# Side-chain changes in an antibody Fv modelled against a Proteus fimbrial assembly protein

The starting design was an antibody Fv whose heavy and light chains lay across a helix, a strand and an adjoining loop of a Proteus fimbrial assembly protein. No experimental measurements were used; all structures and binding effects were computational predictions.

Target sequence: MYQVNYLPWRSSFISKKAQNWLYQTLSLIVISIITCGYYTYHLAKKSHLLTTLQRQYQYQEALLTQHIAERHQEKERTELDYQHYWLHYQNWYRYLRYITFFQSIETCLPTTGWISQFSEMDNKLSLHLILPYEQSLLLMSYFYHHPMLSVLKLNTLQKSVTQPAHTELFFNGDWDTDNDKKTDNKRRERQEEGNSDE

Starting design: VH: QVQLVQSGAEVKKPGSSVKVSCKASGGSFSDPGNFISWVRQAPGQGLEWMGGILPFFDWTNYAQKFQGRVTITADESTSTAYMELSSLRSEDTAVYYCARQLALYPADVWGQGTTVTVSS VL: DIQMTQSPSSVSTSVGDRVTITCRASQDIDYYLAWYQQKPGKAPKLLIYDATNLKSGVPSRFSGSGSGTDFTLTISTLQPEDFATYYCQQNVTLPFTFGGGTKVDIK

Folding the sequences together gives this model.
């Protein structure tokens, strides 16, 4: 009654079902590992690309910032150099003007005449001359018609009590108001407008 | 021979102005040494120097007493000098003379005088 | 300004008398002094320049002296035509100030 052959078939069936179930679970685990691996690799690649782009952007920003700083420094240096040249030119022009001024006075001053006083403050001049009376009129006429010396205006005159037959002339002038001279200064006002003075 | 001819007598009210002319005949203001002085004399009083002009240079000098009230001008083309006294008062009643001082020496040529009377 | 002080202010005298008029400057004017004669209703007339020099046409009875601050006009023998007012003037510096005048009248 009881000889059931249960060894080979039952053991074989269970083994095949367990193998298939184990195979399916391993397949799902392998697929899951592969998909996670692919996903993590893709995220790492994107992160690396973004980091590289950010470094390139920072490099470009640093270069631009450096160029802006260099241009600003060059502009300031150029402005400072221009100010130095302008100050030097102004000082040289003032010096040359006084050389020409005194040379012009010497050409009209007779051997019997001299400068008793000269002073200058803030472009305001004071010039005192002593010379014979007849020659004083010639000197006044020379000053009146001279392009530079006409800045000197006669304040007063008197006869010298210490030098016989001599006259004392007291001139004042102002370099800053030479543009406000009477129309006797001919064409000088037009030079600042680019016109020739003649 | 130089002569100085002045304008005629004037009667003025206080606070007004007067302009006296002085014309040089027989001479020219183009000489740099021509200095035209203005001198006044109140009735019974002495001579008082008011101011003067070198017409060639258009240069004027005024006595401090008259500074701000007197204006001396010259017209070289007509050889005429002018003296204008403003803000007239009764004490400005006087004879006004012009005189020429060639080369700033003493005045050797005088005008005939111009009587200015200031009365209300 | 240089003040010029004349004295006397008037003189009453006779024809033929010597008349002396003085003028004093407030500061040294060397010899740059002029004397004028003025008759009533007339402009002044220059008599003497540079303290001592007679203008041409002025009679030799007029003479000037002095220097510095003290000056004198002298009429040696007074004539009828010399009755007038006399003024000094300094010609050193502007303003060219006058003395107060000296009236010479007949006695």
């Amino acid at each position: 009654m009881y000889q059931v052959n249960y060894l080979p078939w039952r053991s074989s069936f269970i083994s095949k079902k367990a193998q298939n179930w184990l195979y399916q679970t391993l397949s799902l685990i392998v697929i899951s590992i592969i998909t996670c691996g692919y996903y993590t690799y893709h995220l790492a690649k994107k992160s690396h690309l973004l980091t590289t782009l950010q470094r390139q952007y920072q490099y470009q920003e640093a270069l631009l910032t450096q160029h802006i700083a260099e241009r600003h420094q060059e502009k300031e240096r150029t402005e400072l150099d221009y100010q130095h040249y302008w100050l030097h030119y102004q000082n040289w022009y003032r010096y040359l003007r006084y050389i020409t001024f005194f040379q012009s006075i010497e050409t009209c001053l007779p051997t019997t005449g001299w400068i008793s006083q000269f002073s200058e403050m803030d472009n305001k001049l004071s010039l005192h001359l002593i010379l014979p009376y007849e020659q004083s009129l010639l000197l006044m006429s020379y000053f009146y018609h001279h392009p530079m010396l006409s800045v000197l205006k006669l304040n007063t005159l008197q006869k010298s009590v210490t030098q016989p037959a001599h006259t004392e002339l007291f001139f004042n002038g102002d370099w800053d108001t030479d543009n406000d001279k009477k129309t006797d200064n001919k064409r000088r006002e037009r030079q600042e407008e680019g016109n020739s003075d003649e | 021979q130089v002569q100085l001819v002045q304008s005629g007598a004037e009667v003025k009210k206080p606070g007004s102005s007067v302009k006296v002319s002085c014309k040089a005949s027989g001479g020219s203001f183009s000489d740099p040494g021509n200095f035209i002085s203005w001198v006044r004399q109140a009735p019974g009083q002495g001579l008082e120097w008011m101011g003067g002009i070198l017409p060639f240079f258009d240069w004027t000098n005024y006595a401090q007493k008259f500074q701000g009230r007197v204006t001396i001008t010259a017209d070289e083309s007509t050889s005429t000098a002018y003296m204008e006294l403003s803000s007239l008062r009764s004490e400005d009643t006087a004879v006004y003379y012009c005189a020429r001082q060639l080369a700033l020496y003493p005045a050797d040529v005088w005008g005939q005088g111009t009587t200015v009377t200031v009365s209300s | 300004d240089i003040q010029m002080t004349q004295s006397p202010s008037s003189v009453s005298t006779s024809v033929g008398d010597r008349v002396t008029i003085t003028c004093r400057a407030s500061q040294d004017i060397d010899y740059y002094l002029a004397w004028y004669q003025q008759k009533p209703g007339k402009a002044p007339k220059l008599l003497i320049y540079d303290a001592t020099n007679l203008k041409s046409g002025v009679p030799s009875r007029f003479s000037g002296s002095g220097s510095g601050t003290d000056f004198t006009l002298t009429i040696s023998t007074l004539q009828p035509e010399d009755f007038a007012t006399y003024y000094c003037q300094q010609n050193v510096t502007l303003p060219f100030t006058f003395g107060g005048g000296t009236k010479v009248d007949i006695k």

Binder residues carry the prefix H: (heavy) or L: (light), and target residues have none. Numbering runs sequentially along each chain and follows no antibody scheme.

On the target helix, H:Phe56 rested against His145 and H:Phe57 against Met140, Ser141 and Tyr144. H:Ala103 met Tyr133 and hydrogen-bonded to it through the binder's backbone, while H:Leu104 bridged Tyr133 and Leu157. Along the strand, H:Trp59 covered Leu154 to Thr156 and hydrogen-bonded to the Leu154 backbone.

In the light chain, L:Thr93 contacted and hydrogen-bonded to Gln158. L:Tyr32 lay against Lys159, which also formed hydrogen bonds with the backbones of L:Asn91 and L:Val92. L:Asp30 reached Val161 in the loop.

Each candidate was built from and compared with the best design so far, called the template.

## H: phenylalanine 57 to tryptophan

With phenylalanine 57 changed to tryptophan in CDR-H2, predicted affinity fell sharply. The phenyl ring had fitted against Met140, Ser141 and Tyr144, whereas the candidate could not be placed on the target with confidence. The larger indole may have been too bulky for this face of the helix. The change was discarded.

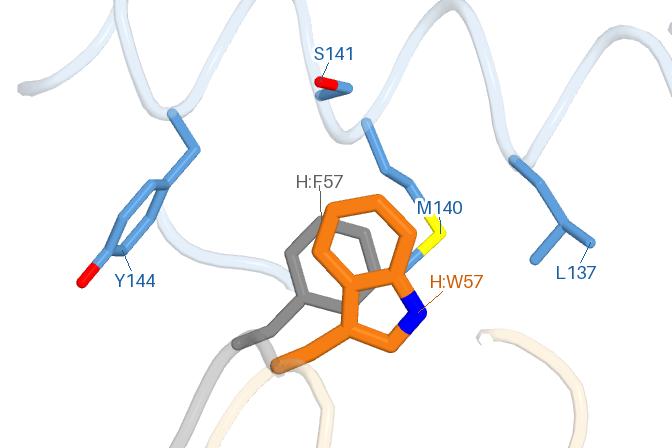
H: phenylalanine 57 to tryptophan near Leu137, Met140, Ser141 and Tyr144, with the old side chain gray, the new one orange and target residues blue. Throughout, dashed lines are the polar contacts of just the one model drawn; a bond that most other predictions lack is treated as absent in the text.

## L: phenylalanine 96 to alanine

When phenylalanine 96 in CDR-L3 was changed to alanine, predicted binding improved greatly. Neither residue made a stable contact with the target, but the interface shifted elsewhere. H:Leu102 gained contact with Tyr133, and H:Tyr105 with Lys159. Packing of H:Trp59 against Asn155 and of H:Ala103 against Tyr133 was lost, as was the bond from L:Thr93 to Gln158.

Position 96 usually lies where the two variable domains meet, so removing the ring may have let CDR-H3 settle more favorably. This candidate became the template.

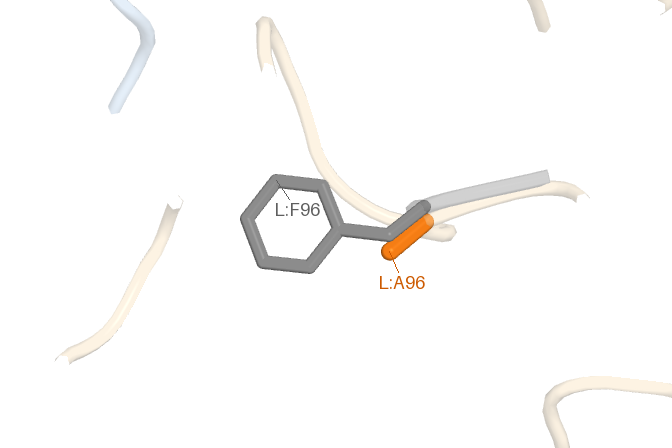
L: phenylalanine 96 to alanine, with no target residue close enough to be drawn.

## L: aspartate 30 to phenylalanine and valine 92 to glutamate

Given both aspartate 30 to phenylalanine and valine 92 to glutamate, the binder was predicted to be a much looser partner. L:Phe30 kept the Val161 contact and added Pro164. L:Glu92 preserved the backbone-to-backbone bond with Lys159 and also met Val161. New hydrogen bonds joined L:Tyr32 to the Ser160 backbone and L:Thr93 to Gln158.

These added contacts did not explain the decline. Placing a carboxylate beside nonpolar Val161 could have been costly, as could crowding the loop with a ring, but the two effects were not separated. Neither change was kept.

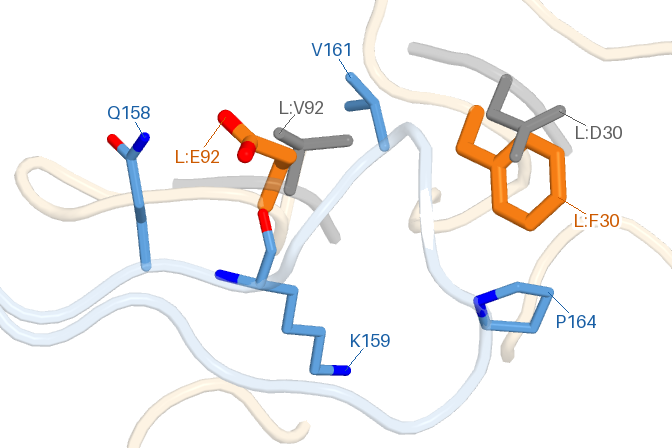
L: aspartate 30 to phenylalanine and valine 92 to glutamate near Gln158, Lys159, Val161 and Pro164.

## L: tyrosine 32 to tryptophan

For tyrosine 32 to tryptophan in CDR-L1, binding was expected to hold about level. The indole lay against Lys159 as the phenol had, although L:Asp30 lost touch with Val161. Either aromatic face could plausibly accommodate the long lysine side chain. The template kept its tyrosine.

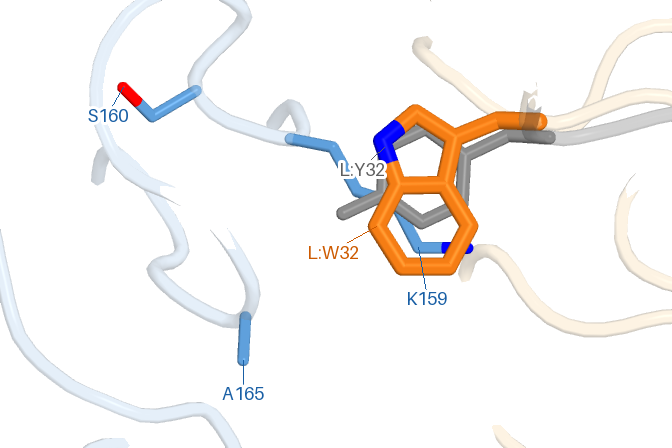
L: tyrosine 32 to tryptophan near Lys159, Ser160 and Ala165.

## H: phenylalanine 57 to tyrosine

The candidate carrying phenylalanine 57 to tyrosine underperformed the template in predicted binding. It retained the contacts with Met140, Ser141 and Tyr144 and added hydrogen bonds to backbone atoms of Leu137 and Ser141. Those bonds may not have repaid the cost of fitting and desolvating a hydroxyl against the helix. Together with the tryptophan result, this suggested a site with little tolerance for anything larger than phenylalanine, which was retained.

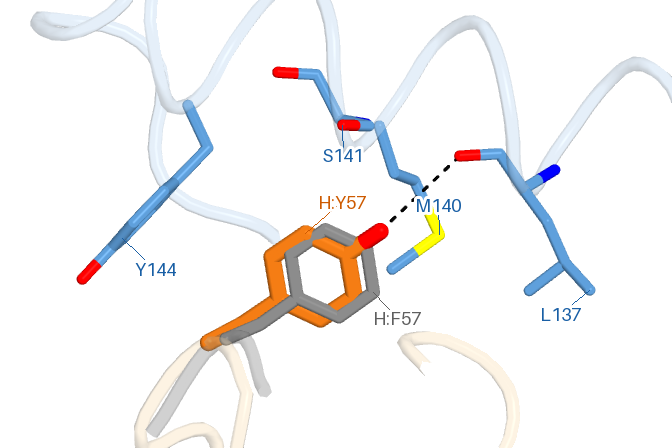
H: phenylalanine 57 to tyrosine near Leu137, Met140, Ser141 and Tyr144.

## L: asparagine 91 to tryptophan

With asparagine 91 changed to tryptophan in CDR-L3, computed affinity held roughly steady. The backbone hydrogen bond to Lys159 gave way to a glancing contact, and H:Tyr105 also lost its hold on that lysine. H:Trp59 regained contact with Asn155, which may have partly offset these losses. The change was not adopted.

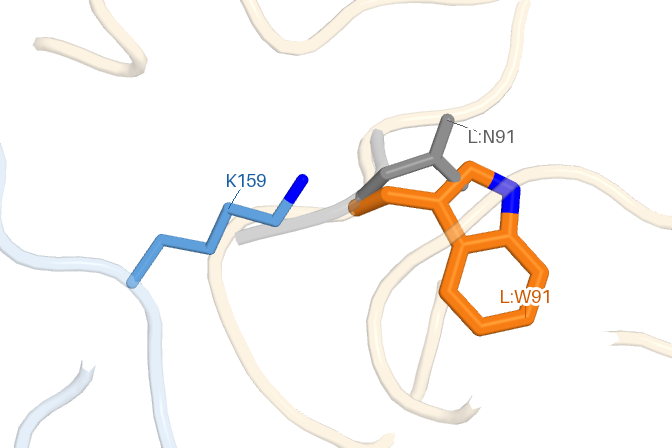
L: asparagine 91 to tryptophan near Lys159.

## H: tryptophan 59 to isoleucine

When tryptophan 59 in CDR-H2 was changed to isoleucine, predicted binding weakened severely. In the template, the tryptophan lay against Leu154 and Leu157 and hydrogen-bonded to the Leu154 backbone. The candidate had no reliable binding orientation. Isoleucine is hydrophobic but lacks both the broad ring and its NH donor, either of which may have been needed on the strand. Tryptophan was kept.

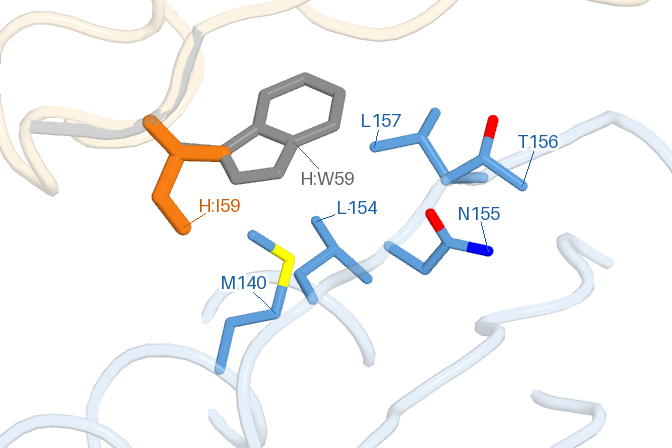
H: tryptophan 59 to isoleucine, with the candidate superimposed on the template's pose, near Met140, Leu154, Asn155, Thr156 and Leu157.

## H: asparagine 61 to glutamine

Changing asparagine 61 to glutamine left the binder an essentially unchanged partner in the prediction. The asparagine had only grazed Asn155 and Thr156, and the glutamine grazed Asn155 alone. Lengthening an amide at the rim of the interface apparently mattered little, and the template stayed as it was.

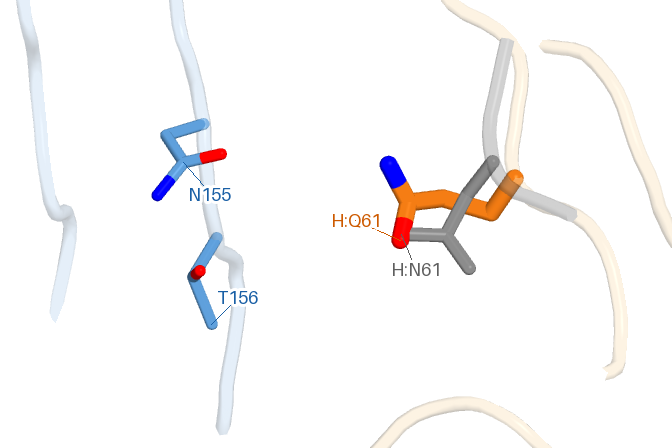
H: asparagine 61 to glutamine near Asn155 and Thr156.

## H: glutamine 101 to glycine

For glutamine 101 to glycine in CDR-H3, binding was expected to rise. Neither residue had a persistent target contact, so direct interactions did not account for the gain. Glycine frees space and permits more backbone angles, which may have helped the adjacent stretch from H:Leu102 to H:Tyr105 fit the target. This candidate became the template.

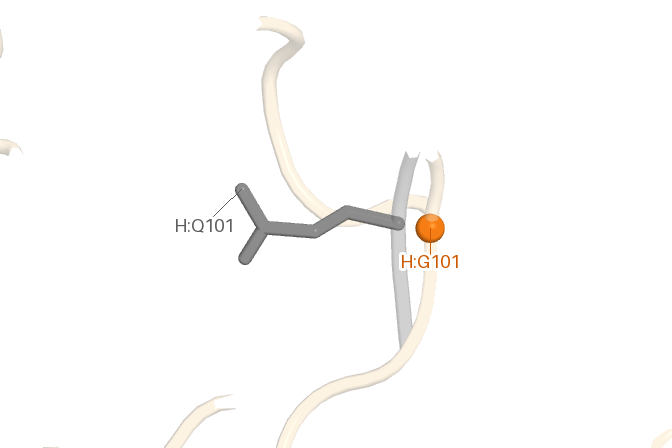
H: glutamine 101 to glycine, with the earlier binder superimposed on the candidate's pose and no target residue close enough to be drawn.

## L: tyrosine 32 to glutamine

The candidate with tyrosine 32 changed to glutamine fell short of the template in modelled binding. In this template, the tyrosine both lay against Lys159 and hydrogen-bonded to the Ala165 backbone. Glutamine still touched Lys159 and formed a hydrogen bond with it, but the Ala165 bond was lost.

L:Asp30 also left Val161, although that had happened without evident penalty in the tryptophan candidate. The comparison suggested that an aromatic face suited this site better than a flexible amide. The change was discarded.

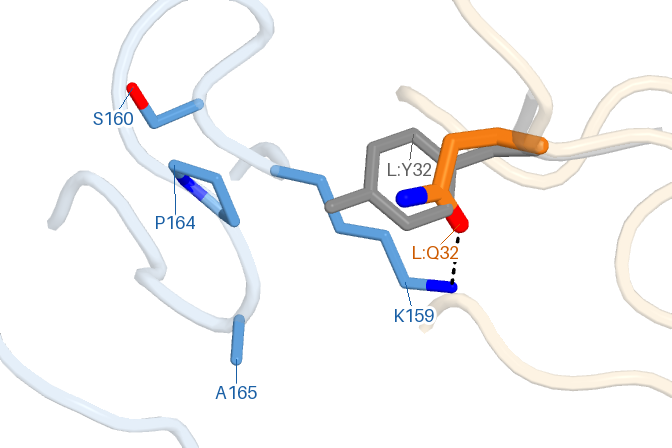
L: tyrosine 32 to glutamine near Lys159, Ser160, Pro164 and Ala165.

## H: leucine 104 to threonine

With leucine 104 changed to threonine in CDR-H3, predicted affinity dropped steeply. Leucine had spanned Leu157, Gln158 and Lys159. Threonine kept the Leu157 contact and the backbone hydrogen bond to Lys159, but no longer packed against Gln158 or Lys159.

L:Val92 gained contact with Val161 and L:Thr93 bonded to Gln158, without rescuing the candidate. The shorter, more polar side chain probably left the space along the strand underfilled. Leucine was retained.

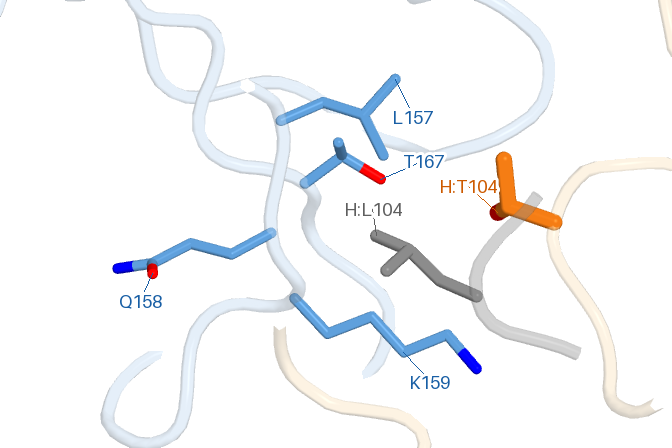
H: leucine 104 to threonine near Leu157, Gln158, Lys159 and Thr167.

## H: glycine 33 to proline

When glycine 33 in CDR-H1 was changed to proline, modelled binding was greatly weakened. Glycine had made only marginal contact with Tyr133 and Leu137, yet no dependable complex emerged for the candidate. Proline restricts the backbone and adds a ring, so it may have distorted the loop or crowded the helix. The template kept glycine.

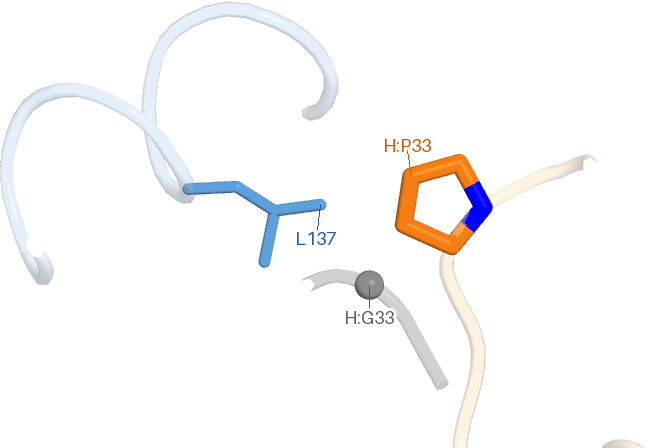
H: glycine 33 to proline near Leu137.

## L: isoleucine 29 to tyrosine

Changing isoleucine 29 to tyrosine in CDR-L1 gave a partner predicted to be about as tight as the template. Isoleucine had just brushed Val161, and tyrosine made no lasting contact with the target. The position appeared to contribute little directly, and the change was not carried forward.

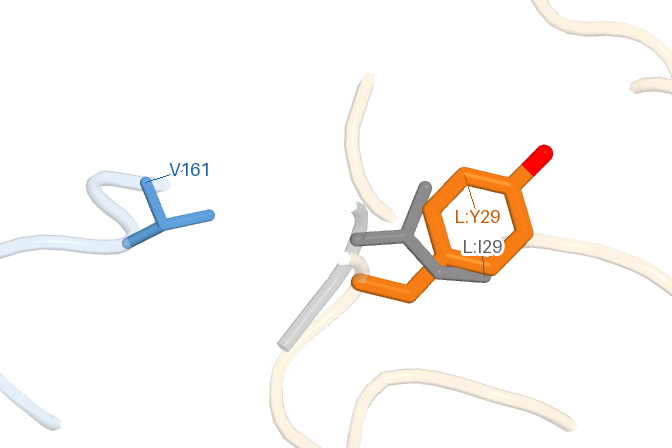
L: isoleucine 29 to tyrosine near Val161.

## H: phenylalanine 56 to tyrosine and L: aspartate 30 to serine

For heavy-chain phenylalanine 56 to tyrosine together with light-chain aspartate 30 to serine, binding was expected to rise. H:Phe56 had rested against His145, whereas H:Tyr56 hydrogen-bonded to both Ser141 and His145. L:Ser30 maintained the Val161 contact.

The hydroxyl may have suited these polar helix residues, and serine may have been easier than a charged aspartate to place beside valine. Neither change was tested alone, so the gain belonged to the pair. Both entered the template.

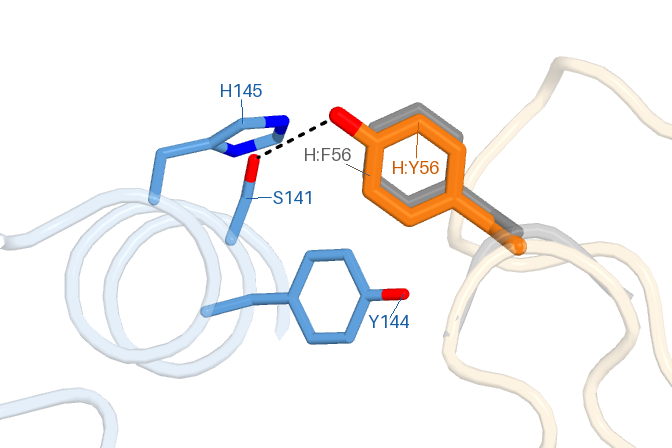
H: phenylalanine 56 to tyrosine near Ser141, Tyr144 and His145.

## H: leucine 54 to valine and tyrosine 56 to glycine

The candidate combining leucine 54 to valine with tyrosine 56 to glycine was predicted to perform far below the template, and its placement on the target was uncertain. H:Leu54 had only skimmed Met140, while H:Tyr56 had supplied the bonds to Ser141 and His145. Losing the tyrosine was a plausible cause, but valine might also have altered the support for CDR-H2. Both changes were discarded.

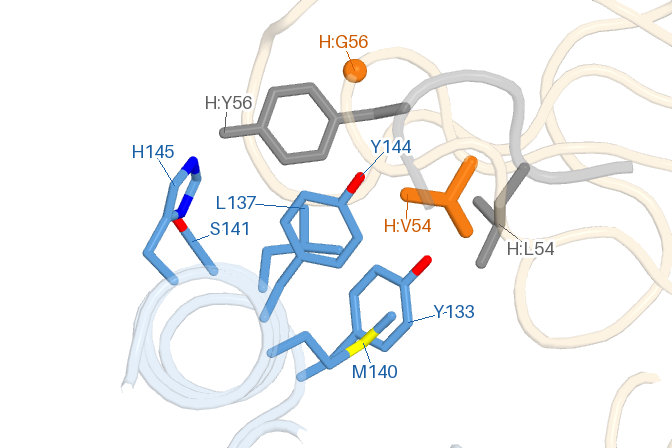
H: leucine 54 to valine and tyrosine 56 to glycine near Tyr133, Leu137, Met140, Ser141, Tyr144 and His145.

## Final design

The best design carried phenylalanine 56 to tyrosine and glutamine 101 to glycine in the heavy chain, with aspartate 30 to serine and phenylalanine 96 to alanine in the light chain. Its interface was modelled with confidence, and its predicted binding was far better than that of the starting design.

Final sequence: VH: QVQLVQSGAEVKKPGSSVKVSCKASGGSFSDPGNFISWVRQAPGQGLEWMGGILPYFDWTNYAQKFQGRVTITADESTSTAYMELSSLRSEDTAVYYCARGLALYPADVWGQGTTVTVSS VL: DIQMTQSPSSVSTSVGDRVTITCRASQDISYYLAWYQQKPGKAPKLLIYDATNLKSGVPSRFSGSGSGTDFTLTISTLQPEDFATYYCQQNVTLPATFGGGTKVDIK

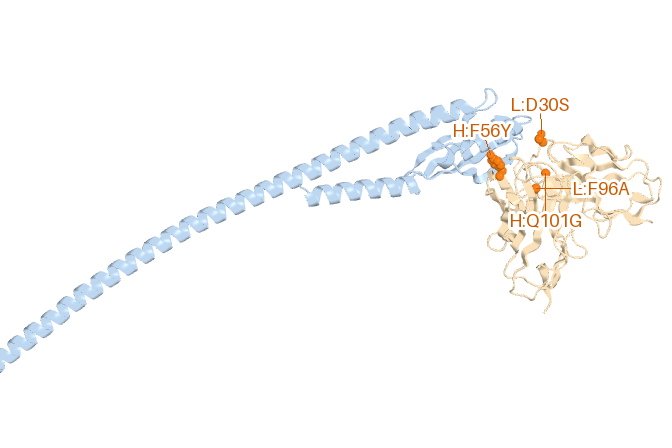
The whole final complex, with the target pale blue, the binder pale orange and side chains that differ from the start shown as orange spheres.

## What the predictions favored

On the helix, the predictions favored phenylalanine at H:57 against Met140, Ser141 and Tyr144. Along the strand, they favored tryptophan at H:59, for its ring and its bond to the Leu154 backbone, and leucine at H:104 across Leu157 to Lys159. An aromatic residue at L:32 was preferred beside Lys159, which was also held by H:Tyr105 and by backbone bonds from H:Leu104, L:Asn91 and L:Val92. H:Leu102, H:Ala103 and H:Tyr105 engaged Tyr133, although alternatives were not tested.

Tyrosine at H:56, bonded to Ser141 and His145, was favored jointly with serine at L:30 beside Val161. Small residues were preferred at L:96 and H:101, neither of which had steady contact with the target.

The predictions argued against enlarging H:57, putting smaller nonaromatic residues at H:59, H:104 or L:32, and placing proline at H:33. They also disfavored L:Phe30 combined with L:Glu92, and H:Val54 combined with H:Gly56. The changes tried at H:61, L:29 and L:91 offered no advantage, and extra contacts or hydrogen bonds did not by themselves ensure better predicted binding.